The target is a GLPGLI family protein from Winogradskyella.

Target sequence: MKLIISLFIFIQSFFVFSQGQVEANDIAHQNWYQSQKIKDSLVVELIKINQNDSTFIATFKVSEKLWDSFVEEQFKLKFPEYESWETRREIYGSQFDMLNYQFMKLYCDLRIATLYDLFEE

Starting nanobody, numbered sequentially along the chain: QLQLVESGGGLVQAGGSLRLSCTASGSIGSAGWFRQGPGKEREFVAVIGRKKGKQYYVDSVKGRFTISRDNAKNTLYLQMNSLKSEDTAVYYCAAKSATQPVGTLYWGKGTRVTVSS

Here is the predicted structure of the unmutated complex.
């Protein structure tokens, strides 16, 4: 009787702890996804507004490609010891998804601010 | 830190009008409106520059919505006419600081607009 009750309490404690980190990872994912969609909507509008300026369009597309590459390299500097999903969690723990999305959101928000300036006169 | 507070949202029938306001705690640079409809992502609506006040709109609102600003009051407006049910959304003000042009974009908490048929 006491052993079964203790096992049940122990299992419930694991479920509550595990759900806390899952929720934190999901919140970070949703925050990044919202930022990414905001960025995407600005990219669409900037291309449309400038569609008749071929120099702007060519430069903008290169700028977008280089930004993505820059962020990828910055990620490697931040998280240098990963080769696979499993290896990353082994090194950086169960909160790795949260840290990854927070990193991606940070750079996405920086890019959004720079894109907003391109609507200036 | 620039603070943005939206107001003017509410329930309105299709074909009606609303005027949204966004009051900032300081001088604003480029400023605009985004919206998030039910089950949708936040998307661009309109933006207005500070110097020449040039206005940009998403195609779905052109001719119906007018963005404007009053720099003396640190306030941004969105006049919404001929409202449609697809305009139902939470509307967010977004602006850069005029005194910190290199930096983050600031967001308000949003104001709800519901357009009923």
């Amino acid at each position: 009787m006491k052993l079964i009750i203790s096992l049940f309490i122990f299992i419930q404690s694991f479920f509550v702890f595990s759900q806390g980190q899952v929720e934190a990872n999901d919140i970070a994912h949703q925050n990044w996804y919202q930022s990414q969609k905001i960025k995407d909507s600005l990219v669409v509008e900037l291309i449309k507004i400038n569609q008749n300026d071929s120099t702007f369009i060519a430069t903008f597309k290169v700028s977008e490609k280089l930004w993505d590459s820059f962020v990828e390299e910055q990620f490697k500097l931040k998280f240098p010891e990963y080769e696979s999903w499993e290896t990353r969690r082994e090194i950086y723990g169960s909160q790795f998804d949260m840290l990854n999305y927070q990193f991606m959101k940070l750079y996405c928000d920086l890019r959004i601010a720079t894109l907003y300036d391109l609507f200036e006169e | 830190q620039l603070q943005l507070v939206e107001s003017g949202g509410g329930l309105v029938q299709a074909g009606g009008s609303l005027r949204l306001s966004c009051t900032a705690s300081g001088s604003i640079g480029s400023a605009g409106w985004f919206r998030q409809g039910p089950g949708k992502e936040r998307e661009f609506v309109a933006v207005i520059g500070r110097k020449k006040g040039k206005q940009y709109y998403v195609d779905s609102v052109k001719g119906r919505f007018t963005i404007s600003r009053d720099n003396a009051k640190n306030t941004l407006y969105l006049q919404m006419n001929s409202l449609k049910s697809e305009d139902t959304a939470v509307y967010y003000c977004a602006a850069k600081s005029a005194t910190q042009p290199v930096g983050t974009l600031y967001w308000g908490k949003g104001t709800r607009v519901t357009v009923s048929s």

All structures here are computed rather than measured, as is every verdict on whether a swap strengthens binding, weakens it or leaves it alone.

The first mutant carries G103->P, at a binder glycine that only grazes target A113. The swap is expected to enhance affinity, and this mutant becomes the reference. P103 rests against target L110, while binder E41 loses its hydrogen bond to target Y33. The proline ring probably supplies nonpolar surface that glycine lacks, and it may also stiffen the loop.

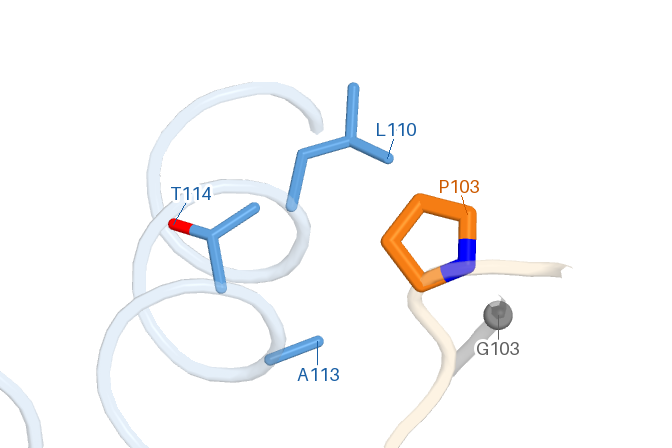
G103->P near target L110, A113 and T114, with the old side chain in gray, the new one in orange and target residues in blue. Each close-up shows one of several predicted models, with close polar atoms joined by dashes; the text counts only contacts that most of the models share.

T104->W and L105->F come together. Binder T104 makes slight contact with target A113, and L105 lies against target A113 and Y116. By the score, the pair is far inferior to the reference. No reliable bound arrangement emerges. The larger rings may crowd the target helix, but neither swap can be blamed individually.

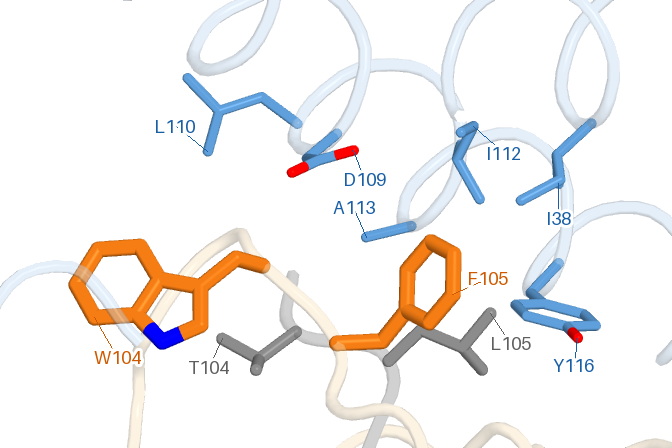
T104->W and L105->F, with target I38, L110, I112, A113 and Y116.

The next mutant combines S30->G and Y56->N. In the reference, S30 sits against target Y116, and Y56 against target I49 and F119. The combination is predicted to be deleterious. G30 scarcely reaches Y116, whereas N56 keeps both partners and adds a hydrogen bond to the F119 backbone; binder R42 also bonds to target Q34. Lost side-chain surface at either position may outweigh these polar gains.

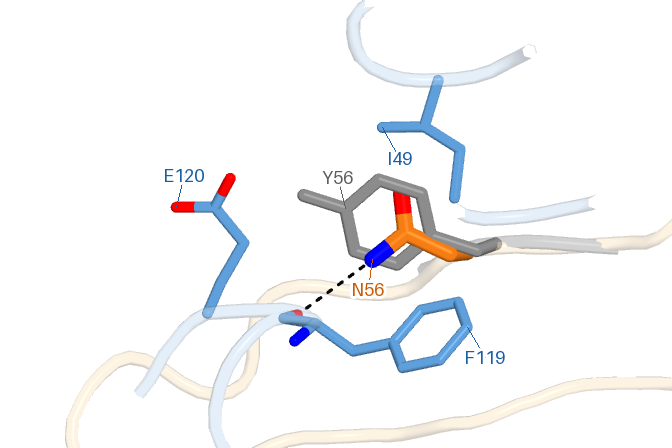
Y56->N beside target I49, F119 and E120.

V47->W replaces a binder valine nestled against target Y116 and F119. It is expected to reduce affinity sharply. The mutant cannot be placed on the target with confidence, so there are no new contacts to interpret. A space that suits valine between these aromatic residues is plausibly too tight for tryptophan.

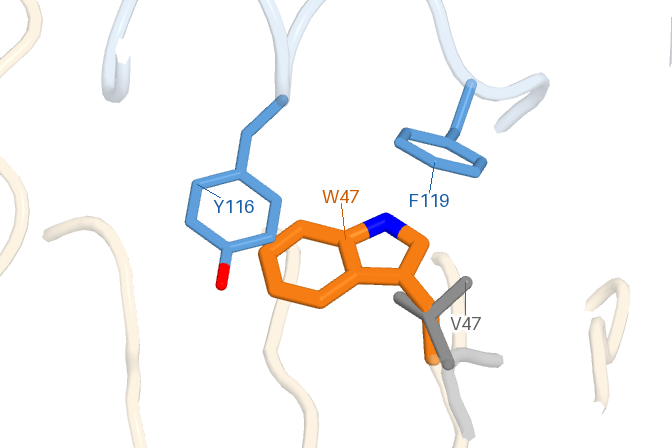
V47->W with target Y116 and F119.

A94->W alters a binder residue whose backbone forms a hydrogen bond with target Y116. The prediction is strongly deleterious. W94 leans on Y116, but the backbone bond disappears, as do Y116's bond to binder G32 and its packing with binder S30 and V47. New contacts from binder E41 to target Y33 and from binder L105 to target I112 do not compensate. The indole seems to push Y116 out of its seat.

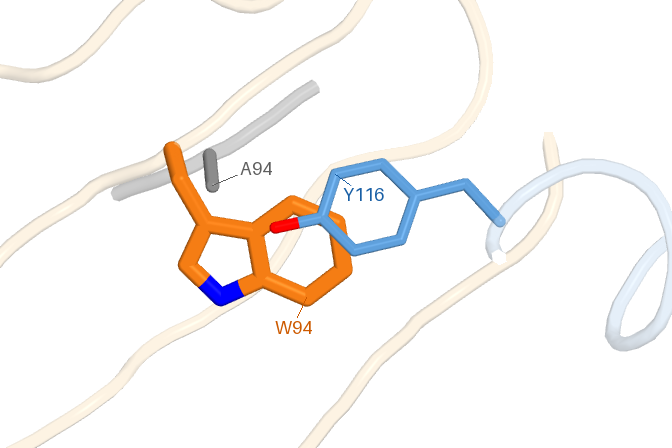
A94->W next to target Y116.

S30->M is now paired with A94->W. Both original residues meet target Y116, the serine by packing and the alanine through its backbone. This mutant is far inferior by the score. M30 spans target Y116, F119 and E121, W94 touches Y116, and binder R50 and K52 gain backbone bonds to E121. However, Y116 loses its bonds to binder G32 and position 94, along with its contact with binder F34. Methionine apparently cannot make up for the disruption that W94 also causes alone.

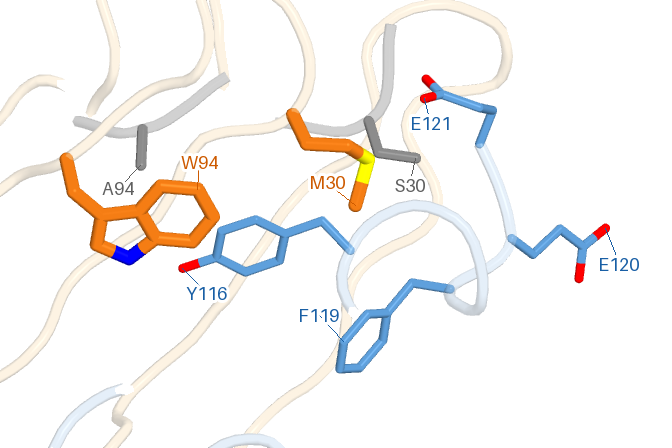
S30->M and A94->W among target Y116, F119, E120 and E121.

Y56->W exchanges the binder ring lying on target I49 and F119 for a larger one. The swap is predicted to be neutral, and the reference keeps tyrosine. W56 contacts the same residues, which suggests that this site accepts a broad aromatic face and does not depend on the tyrosine hydroxyl.

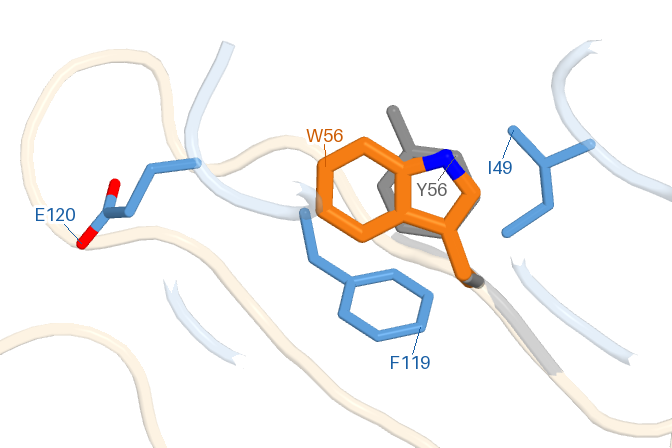
Y56->W beside target I49, F119 and E120.

K51->R changes a binder lysine that just brushes target E121. Affinity is expected to stay about the same, and the swap is not retained. R51 is equally marginal to E121, though binder R42 gains a hydrogen bond to target Q34. Trading one positive side chain for another at the rim probably changes little.

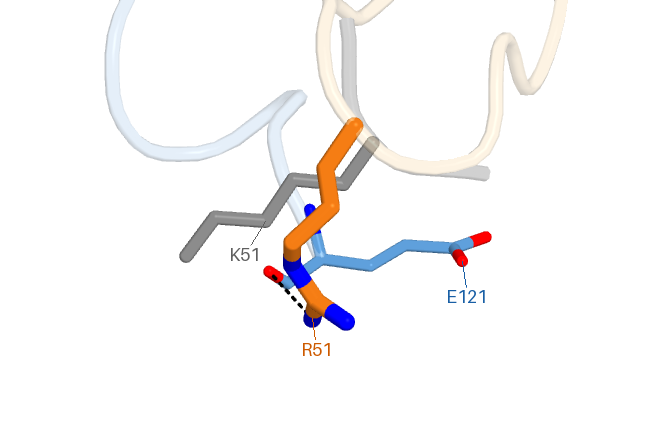
K51->R near target E121.

S30->E puts an acid in place of the binder serine that rests on target Y116. By the score it is level with the reference, which stands. E30 lies against target E120, close to the negative charges of both E120 and D117. The added contact may offset the repulsion, or solvent may screen the charges.

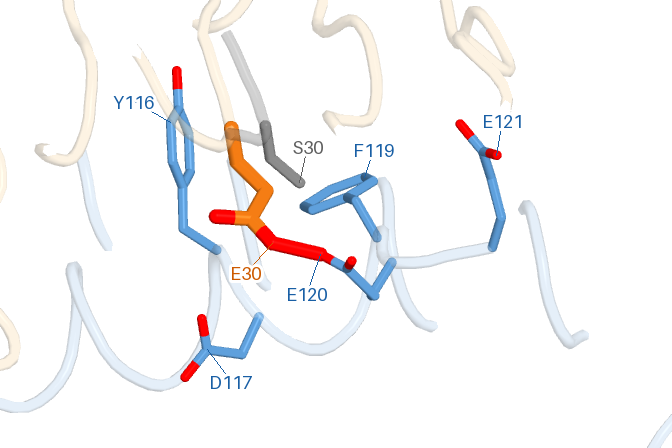
S30->E with target Y116, D117, F119, E120 and E121.

Y56->L substitutes a branched aliphatic side chain for the binder ring that covers target I49 and F119. A large reduction in affinity is expected. L56 still reaches both and adds target E45 and L46, but binder G32 and A94 lose their backbone bonds to target Y116, and binder F34 leaves target L42. Since tryptophan is tolerated, a flat ring here may help hold the whole binder in register in a way that hydrophobicity alone cannot.

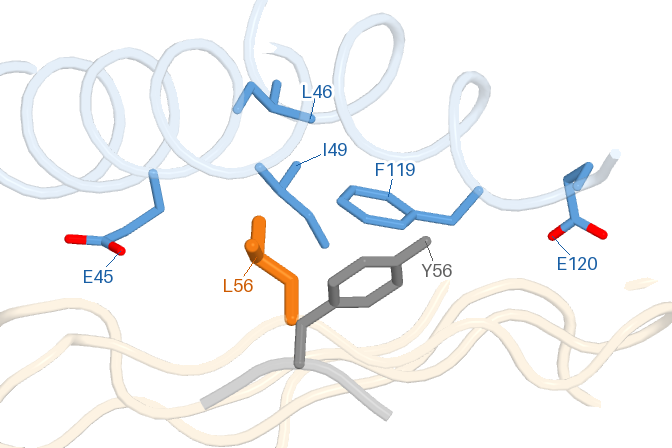
Y56->L among target E45, L46, I49, F119 and E120.

G49->I adds a side chain at a binder glycine in faint contact with target E120. It is predicted to be highly deleterious. Modelling yields no trustworthy complex, leaving the cause uncertain. There may be no room for a branched residue, or the local backbone may need the flexibility of glycine.

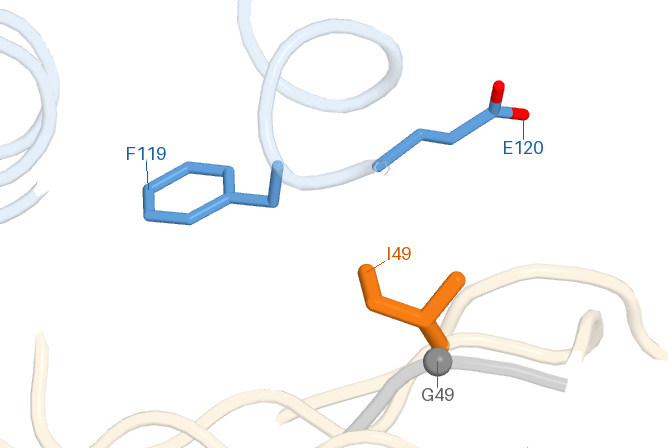
G49->I near target F119 and E120.

A95->M lengthens a binder residue that hardly touches target Y116. The predicted effect is neutral, so alanine stays. M95 has no persistent contact with the target, while binder R50 gains a backbone hydrogen bond to target E120. Unlike its neighbour at 94, this side chain probably points away from the Y116 pocket.

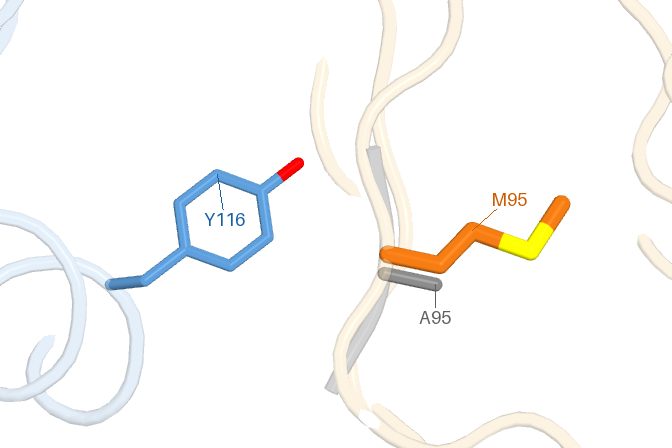
A95->M with target Y116.

G32->V replaces the binder glycine whose backbone hydrogen-bonds to target Y116. The score places this mutant far below the reference. No dependable binding geometry is found. Glycine likely lets the tyrosine approach the main chain, an approach that the methyl groups of valine would obstruct.

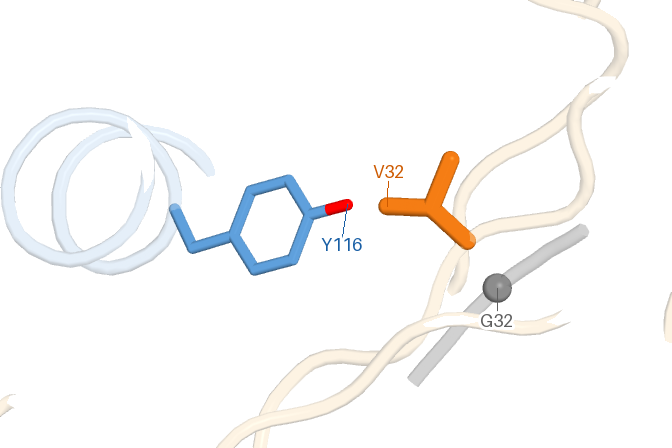
G32->V next to target Y116.

S30->N gives the binder an amide where serine contacts target Y116. The swap is predicted to be beneficial and joins P103 in the reference. N30 keeps the packing and adds a hydrogen bond to the Y116 backbone. Elsewhere, binder L105 gains target I112, and binder K96 slips off Y116. Asparagine seems to have the length and hydrogen-bond donor to reach the target main chain, without the negative charge that glutamate brings.

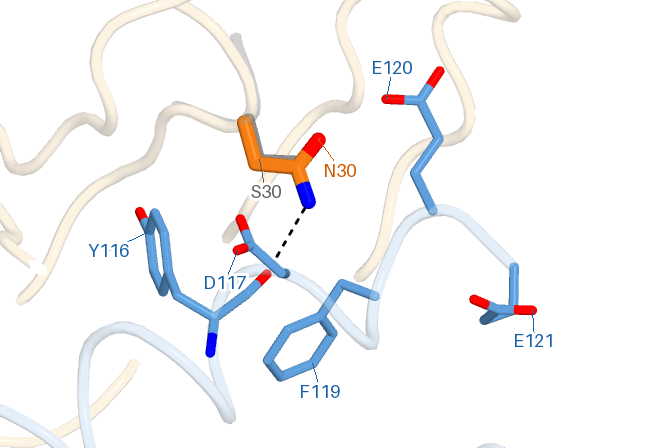
S30->N with target Y116, D117, F119, E120 and E121.

Y56->K is combined with P103->G, a return to the starting glycine. Binder Y56 lies on target I49 and F119, and P103 on target L110. Together the swaps are expected to reduce affinity greatly. K56 keeps I49 but not F119, G103 only skims target A113, and binder L105 loses target I112. The earlier single swaps suggest that losing the aromatic ring and losing the proline could both be costly, though their shares cannot be separated here.

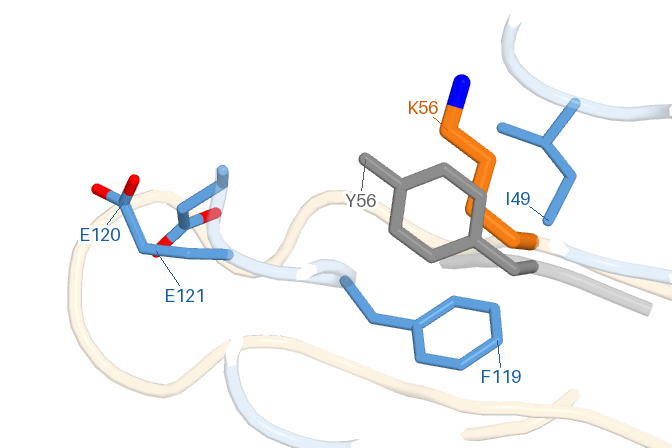
Y56->K beside target I49, F119, E120 and E121.

A95->P places proline at the binder alanine on the fringe of target Y116. This mutant is inferior by the score. P95 makes no lasting target contact. Binder N30 shifts its hydrogen bond from the Y116 backbone to target D117, G32 loses its bond to Y116, and F44 leaves target F119, although binder E41 and R42 gain contacts with target Y33 and Q34. As methionine is tolerated, the likely problem is that proline distorts the strand beside the pocket.

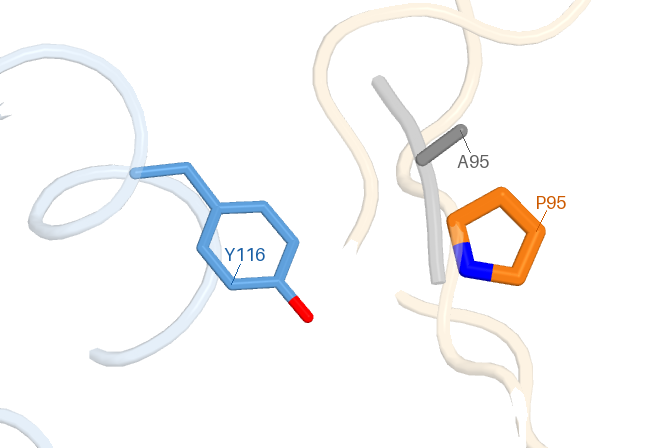
A95->P with target Y116.

R50->Y changes a binder arginine that has no consistent partner on the target. No real change in affinity is expected, and the reference keeps arginine. Y50 also stays clear of the target, while binder K96 regains contact with target Y116. This side chain appears to matter little to the interface.

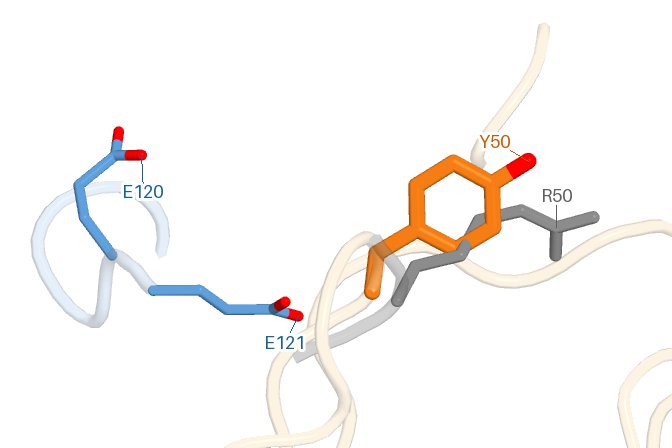
R50->Y near target E120 and E121.

I28->T and Q100->D are made together, at binder positions that both lack stable target contact. The pair is superior by the score and becomes the reference. Neither new residue engages the target steadily. Binder K52 gains a backbone-to-backbone hydrogen bond with target E121, and binder A94 loses its bond to target Y116. These contacts do not explain the result; an indirect effect on loop shape is possible, and neither swap can be credited alone.

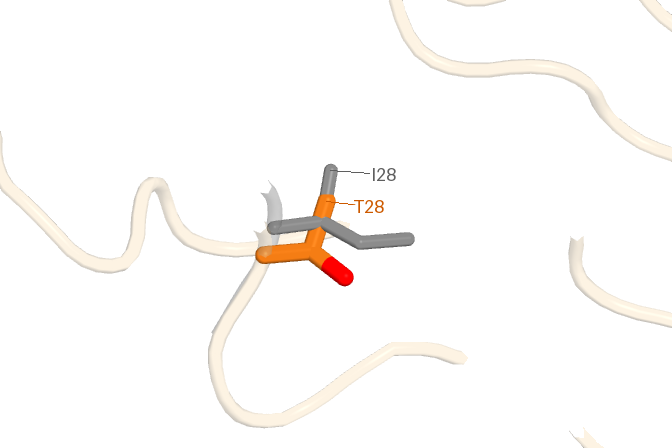
I28->T, with no target residue close enough to be drawn.

The best design of the series carries I28->T, S30->N, Q100->D and G103->P. It is far superior to the start by the score, and its interface is predicted with confidence.

Final sequence: QLQLVESGGGLVQAGGSLRLSCTASGSTGNAGWFRQGPGKEREFVAVIGRKKGKQYYVDSVKGRFTISRDNAKNTLYLQMNSLKSEDTAVYYCAAKSATDPVPTLYWGKGTRVTVSS

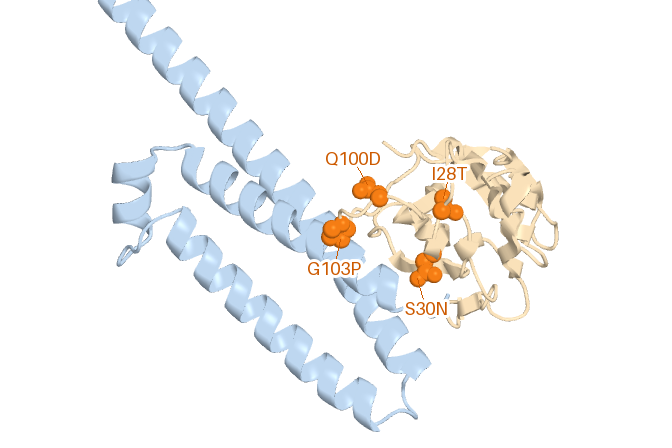
The whole final complex, with the target in pale blue, the binder in pale orange and the side chains that differ from the start as orange spheres.

The predictions favor a binder that fits closely around target Y116 and F119. That means glycine at binder position 32, whose backbone bonds to Y116, compact residues at 47 and 94, and asparagine at 30 to bond with the backbone of both aromatics. Binder position 56 does best with an aromatic ring, tyrosine or tryptophan, over target I49 and F119. Proline at 103 covers target L110, next to binder L105 on target I112, A113 and Y116. Binder T28 and D100 are favored as a pair, for reasons the contacts leave open.

The rest of the modelled interface includes residues that are never varied, so their preferences are untested. Binder F34, F44 and W107 lay aromatic side chains along the target helix bearing I38, L42 and E45. Around them, binder D59 forms a salt bridge with target K48, binder K96 with target D117, and binder K52 and K54 with target E120.

The predictions disfavor added bulk at binder positions 32, 47, 49 and 94, large rings at 104 and 105 together, proline at 95 and nonaromatic residues at 56. Extra contacts elsewhere are not expected to repay the cost of unseating target Y116.